User: The target is a type II toxin-antitoxin system RelE/ParE family toxin from Myxococcota.

Target sequence: MKRTLRVLPDAEAELQSAAMWYEEKRRGLGIEFVAVVDRAFQSVLENPEACPVWRPDRPYRKRLLKRFPYVVFFSVDAATVEIVAVAHAKRRPGYWLDRRR

Starting minibinder: MSRAEAEFLVRLIEYVLENVDEEKNKKLVKSARRFLRLAKEFLEDPSVSKKELKEASEDFKEALKDVREKNQGYYIFSFIYNMAKDFGKDVFQ

Predicted starting complex, target first:
Amino acid sequence: MKRTLRVLPDAEAELQSAAMWYEEKRRGLGIEFVAVVDRAFQSVLENPEACPVWRPDRPYRKRLLKRFPYVVFFSVDAATVEIVAVAHAKRRPGYWLDRRR
Amino acid sequence: MSRAEAEFLVRLIEYVLENVDEEKNKKLVKSARRFLRLAKEFLEDPSVSKKELKEASEDFKEALKDVREKNQGYYIFSFIYNMAKDFGKDVFQ
């Protein structure tokens, strides 16, 4: 069964902000960041259950990004993988829990 | 859209063009190349025609929708689409 990818607006904003921040630090680095995120999203779509559960009592899983100190948090059901955060690893755990759907 | 964001968008589209199979994505490649040319001209000289750039932006956005509808699972096209729609609206509105 193929699932649809949905990225929450707040997660898209995080992604764009991080990409711009890296690009300002070095030309091309923001491009690399987006490419790594894109590959991570593809990997999550292909096998979301391979990603570790974030917390036992919460319906979220996590995927660490290669090369960048960011974590992709998502939920999954039969139809959809929903990306709820593209979070810097040092941010407060669960700061994204209040996000709308 | 800021100038920095517009320049980033240009580089991101160039990256995609270097990594996409042109023969399988002719509509996307053709529209992206036209949009890139006009966007670069505008960034160097904002007095150039906005009409043609706006039309190129619309064509490119439509090609991106087609790629997304094929459900290829590549989020980068959605990311570009979201940035490109703001470019066409903000820069020339």
């Amino acid at each position: 069964m193929k699932r649809t990818l949905r990225v929450l607006p707040d997660a898209e904003a995080e992604l764009q902000s991080a990409a711009m921040w890296y690009e300002e630090k070095r030309r091309g680095l923001g491009i690399e960041f987006v490419a790594v995120v894109d590959r991570a999203f593809q990997s999550v779509l292909e096998n979301p259950e391979a990603c570790p559960v974030w917390r036992p009592d919460r319906p979220y899983r996590k995927r660490l990004l290669k090369r960048f100190p960011y974590v992709v948090f998502f939920s999954v059901d039969a139809a959809t993988v929903e990306i709820v955060a593209v979070a810097h690893a040092k941010r407060r755990p669960g700061y994204w829990l209040d996000r709308r759907r | 859209m800021s100038r920095a964001e517009a320049e980033f968008l240009v580089r991101l589209i160039e990256y995609v063009l270097e990594n996409v199979d042109e023969e399988k994505n002719k509509k996307l490649v053709k529209s992206a190349r036209r949009f890139l040319r006009l966007a670069k001209e505008f960034l160097e000289d904002p007095s150039v025609s906005k009409k043609e750039l706006k039309e190129a932006s619309e064509d490119f956005k439509e090609a991106l929708k087609d790629v997304r509808e094929k459900n290829q699972g590549y989020y980068i096209f959605s990311f570009i689409y979201n940035m490109a729609k703001d470019f066409g609206k903000d820069v020339f509105q």

All structures and binding effects here are computed from modelled interfaces, not measured.

What does F8→K do in the binder's first helix?

Model: Predicted binding is much weaker. F8 lies against the target's A19, M20, E23, G30 and I31, whereas lysine finds no stable partner, and the salt bridge from binder R11 to target E23 also disappears. This largely nonpolar patch probably suits an aromatic ring far better than a charge.

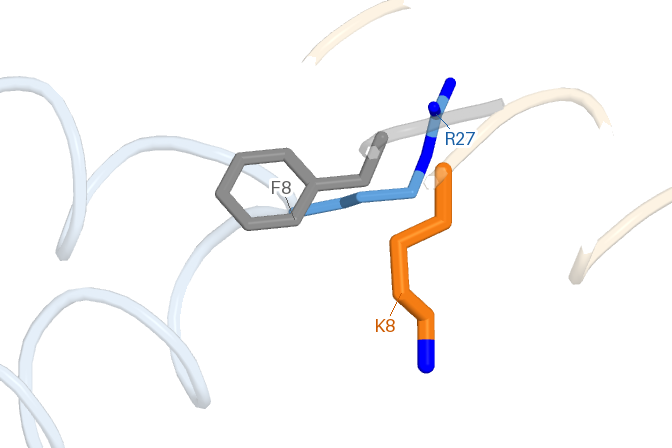
F8→K near target R27, with the old binder overlaid on the new pose, the old side chain gray, the new one orange and target residues blue. In every panel, a dashed line is a polar contact in that particular model; only those that persist from model to model count as bonds in the text.

User: And L12→R, a turn further along?

Model: It brings a large predicted loss. Arginine still touches target I31, as leucine does, but the binder shifts and its F8 leaves the target's A19 and M20. A long, charged side chain seems hard to accommodate beside I31.

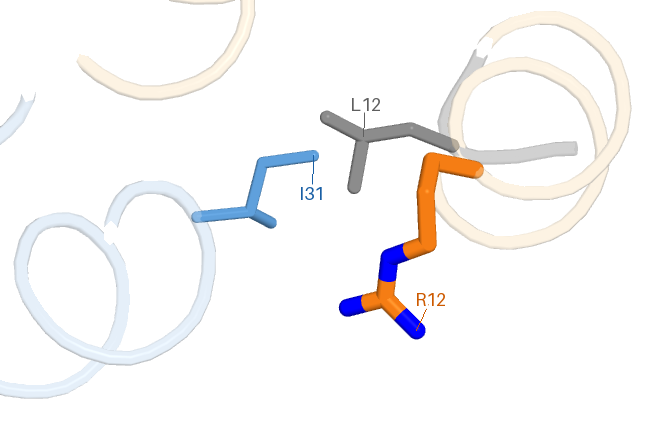
L12→R beside target I31, with the old binder overlaid on the new pose.

User: What about F79→M in helix 4?

Model: Predicted binding is about the same. Methionine keeps the ring's contacts with target Q16 and V34 but loses L15, suggesting that a flexible hydrophobic chain can serve here. The starting sequence remains the working design.

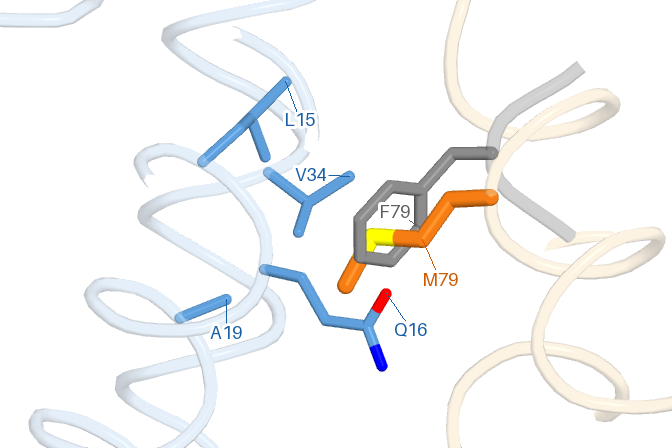
F79→M with target L15, Q16, A19 and V34.

User: How does Y81→R fare, in the same helix?

Model: Predicted binding is stronger, and this variant becomes the working design. Neither tyrosine nor arginine touches the target consistently, so the contacts do not explain the gain.

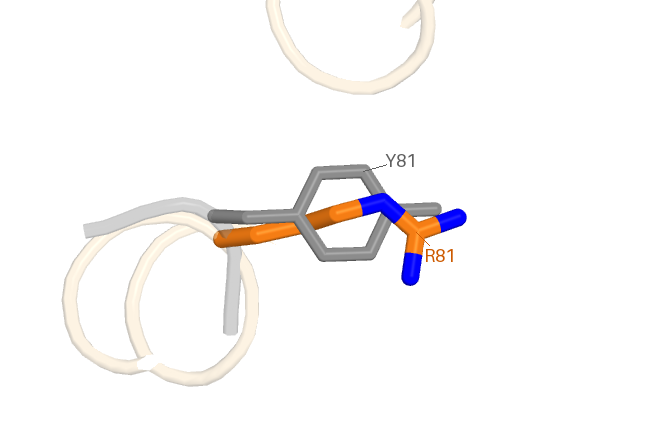
Y81→R, with no target residue close enough to draw.

User: Next is E69→Y/Y75→H, in helices 3 and 4.

Model: The pair gives a large predicted loss. Position 69 has no stable target contact either way. Y75 reaches the target's L5, V7, L15 and F41, and its backbone hydrogen-bonds to D38; histidine retains only L5 and V7. The smaller, more polar ring is the likelier cause, though the substitutions are not separated.

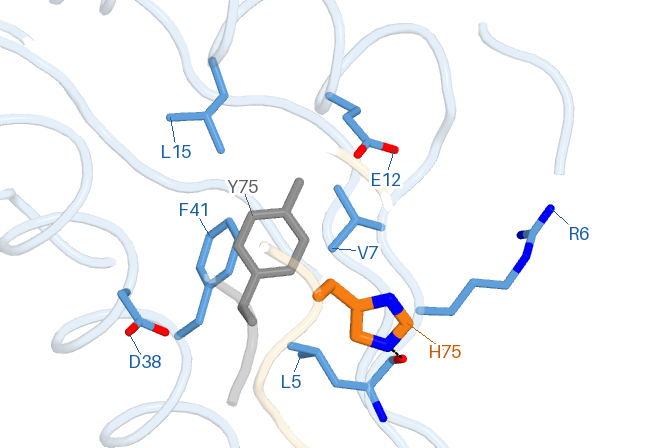
Y75→H with target L5, R6, V7, E12, L15, D38 and F41.

User: What happens with E5→V/R11→N in helix 1?

Model: Predicted binding hardly changes. Valine touches target M20 as glutamate does. Asparagine only grazes target E23 and I31, giving up arginine's salt bridge to E23 but also removing a positive charge near target R27. Those effects may offset each other.

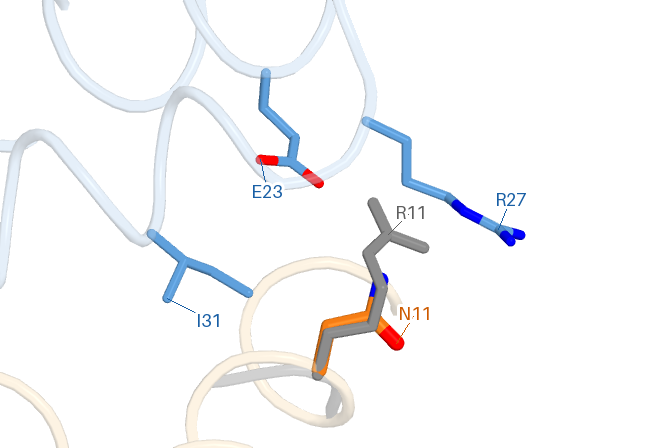
R11→N with target E23, R27 and I31.

User: And E5→S alone?

Model: This is neutral in the predictions. Serine also touches target M20, so that contact seems to need neither glutamate's length nor its charge. The working design keeps E5.

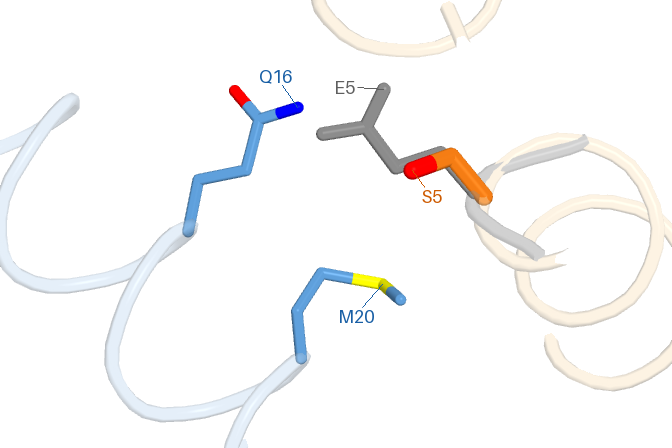
E5→S with target Q16 and M20.

User: What does Y75→L do in helix 4?

Model: Predicted binding is far weaker. Leucine keeps the target's L15 and F41 and the backbone hydrogen bond to D38, but trades L5 and V7 for packing against V34, V37 and D38. Hydrophobicity alone appears insufficient: tyrosine probably matters because it spans the site from the target's strand to its helices.

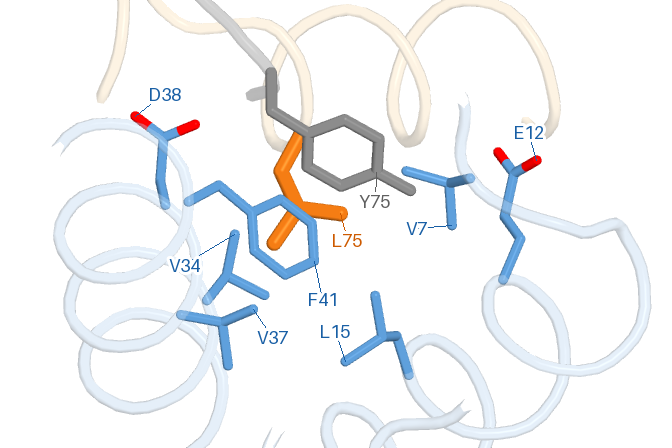
Y75→L with target V7, E12, L15, V34, V37, D38 and F41.

User: How about F8→M/M83→L, in helices 1 and 4?

Model: A large predicted loss follows. M8 covers most of phenylalanine's patch but misses target E23, while L83 rests on target Q16, which M83 only brushes. Losing the broad, rigid ring is a plausible cause, but either substitution could contribute.

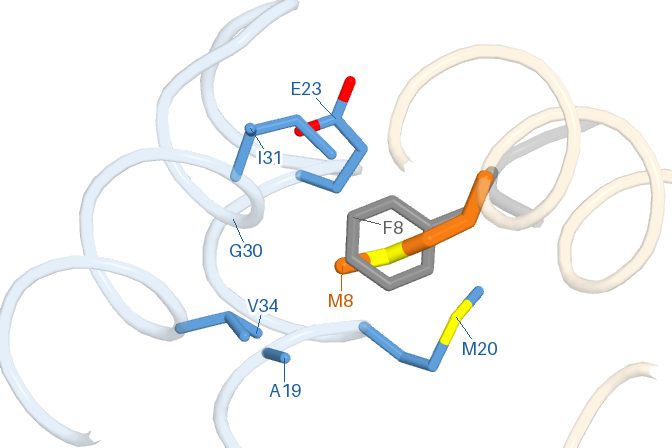
F8→M with target A19, M20, E23, G30, I31 and V34.

User: And A4→K/N82→Q, in those same helices?

Model: There is no appreciable predicted change. Alanine barely reaches target M20, and lysine merely skims M20 and E24. Glutamine replaces N82's hydrogen bond to target E12 with a glancing contact, suggesting that the bond is dispensable.

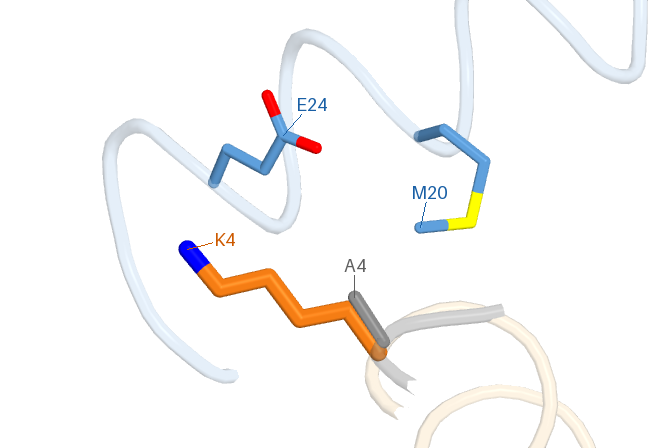
A4→K with target M20 and E24.

User: What comes of F8→T/L12→N in helix 1?

Model: Predicted binding weakens sharply. Threonine leaves phenylalanine's patch for target R27, N12 remains against target I31, and the binder shifts, losing its R11 salt bridge to target E23. Together, these smaller polar residues probably offer too little nonpolar surface to seat the helix.

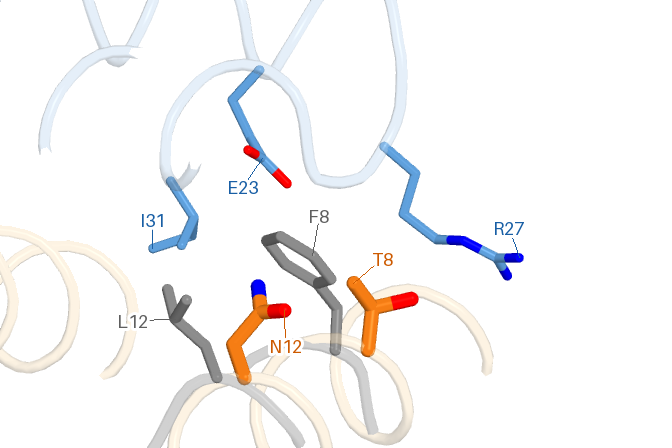
F8→T/L12→N with target E23, R27 and I31, the old binder overlaid on the new pose.

User: What about A4→F/E5→I, near the start of that helix?

Model: Predicted binding stays roughly level. F4 lies against the target's M20, E23 and E24, well beyond alanine's reach, while I5 loses glutamate's contact with M20. Binder D86 also gains a hydrogen bond to target Q16. Added contacts need not bring a net benefit, and the working design still carries only Y81→R.

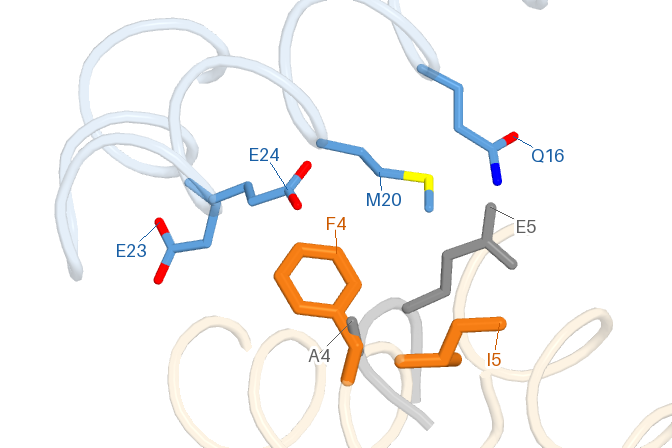
A4→F/E5→I with target Q16, M20, E23 and E24.

User: And F8→L/L12→M, also in helix 1?

Model: The predicted loss is large. L8 keeps the target's A19, M20 and E23 but falls short of G30 and I31. M12 retains target I31 and adds V34. Leucine may be too small to replace the ring, although its effect is not isolated.

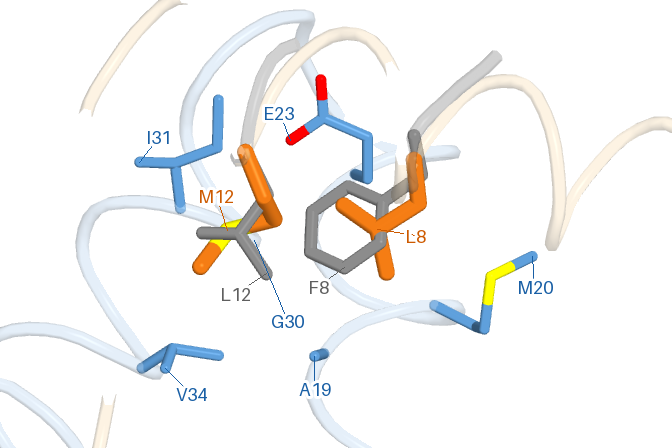
F8→L/L12→M with target A19, M20, E23, G30, I31 and V34.

User: How does Q72→K/N82→K fare, in the loop before helix 4 and the helix itself?

Model: It yields a predicted gain, and both substitutions join the working design. K72 grazes target T4 and L45, where glutamine has no stable contact. K82 lies against target E12 in place of asparagine's hydrogen bond. A positive charge near that glutamate may help, but no salt bridge is modelled, and neither lysine can be credited alone.

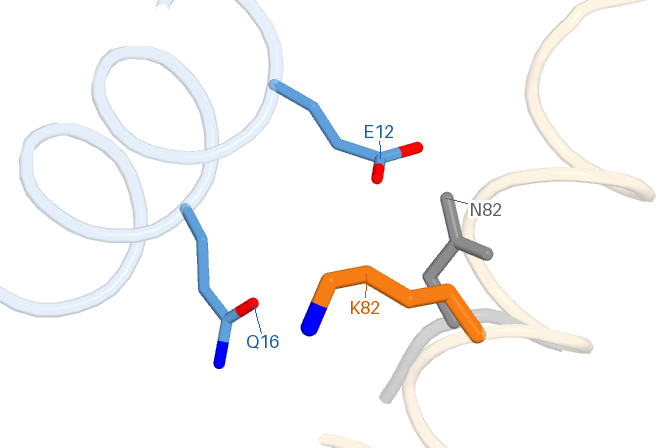
N82→K with target E12 and Q16.

User: What does N71→V/Y74→F do in that loop?

Model: Predicted binding is weaker. Position 71 makes no lasting target contact before or after, and F74 sits against target Q42 just as tyrosine does. Both substitutions remove polar groups, but the contacts leave the loss unexplained.

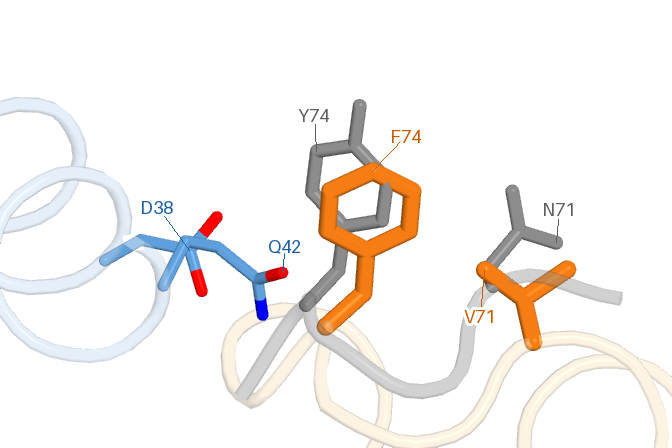
N71→V/Y74→F with target D38 and Q42.

User: And F8→L/K82→L, in helices 1 and 4?

Model: Predicted binding drops substantially. L8 keeps the target's A19, M20, E23 and I31 but loses G30 and V34, which F8 reaches in the working design. L82 still touches target E12, without lysine's complementary charge. Either change could matter, though every variant lacking F8 shows a large predicted loss.

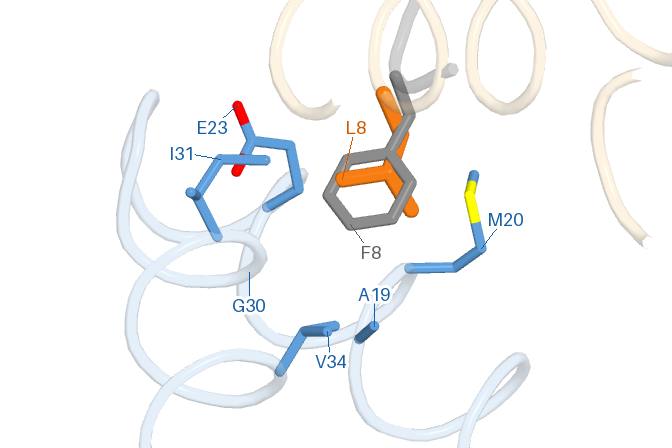
F8→L with target A19, M20, E23, G30, I31 and V34.

User: Which design comes out best overall?

Model: The one carrying Q72→K/Y81→R/N82→K. Its predicted binding is stronger than the start's, and its interface is modelled with confidence.

Final sequence: MSRAEAEFLVRLIEYVLENVDEEKNKKLVKSARRFLRLAKEFLEDPSVSKKELKEASEDFKEALKDVREKNKGYYIFSFIRKMAKDFGKDVFQ

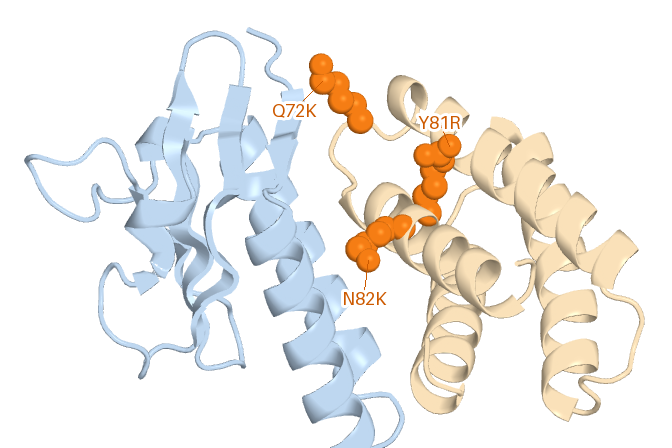
The final complex, with the target pale blue, the binder pale orange and side chains that differ from the start as orange spheres.

User: What does this target want from a binder?

Model: The predictions favor two aromatic anchors: phenylalanine at binder position 8, covering the target's A19, M20, G30 and I31, and tyrosine at 75, spanning its L5, V7, L15 and F41. Around them, the models retain nonpolar binder residues: L12 against target I31 and V34, I76 against V34 and D38, and phenylalanine or methionine at 79 against Q16 and V34. The backbone at binder positions 75 and 76 hydrogen-bonds to target D38.

The predictions also favor arginine at binder position 81, for reasons the contacts leave open, and lysines at 72 and 82 as a pair, the latter beside target E12. Binder positions 4, 5 and 11 tolerate the changes tried, without predicted benefit. The computed results argue against a positive charge at binder position 8 or 12, smaller or aliphatic replacements for either anchor, and removing the polar groups at 71 and 74 together.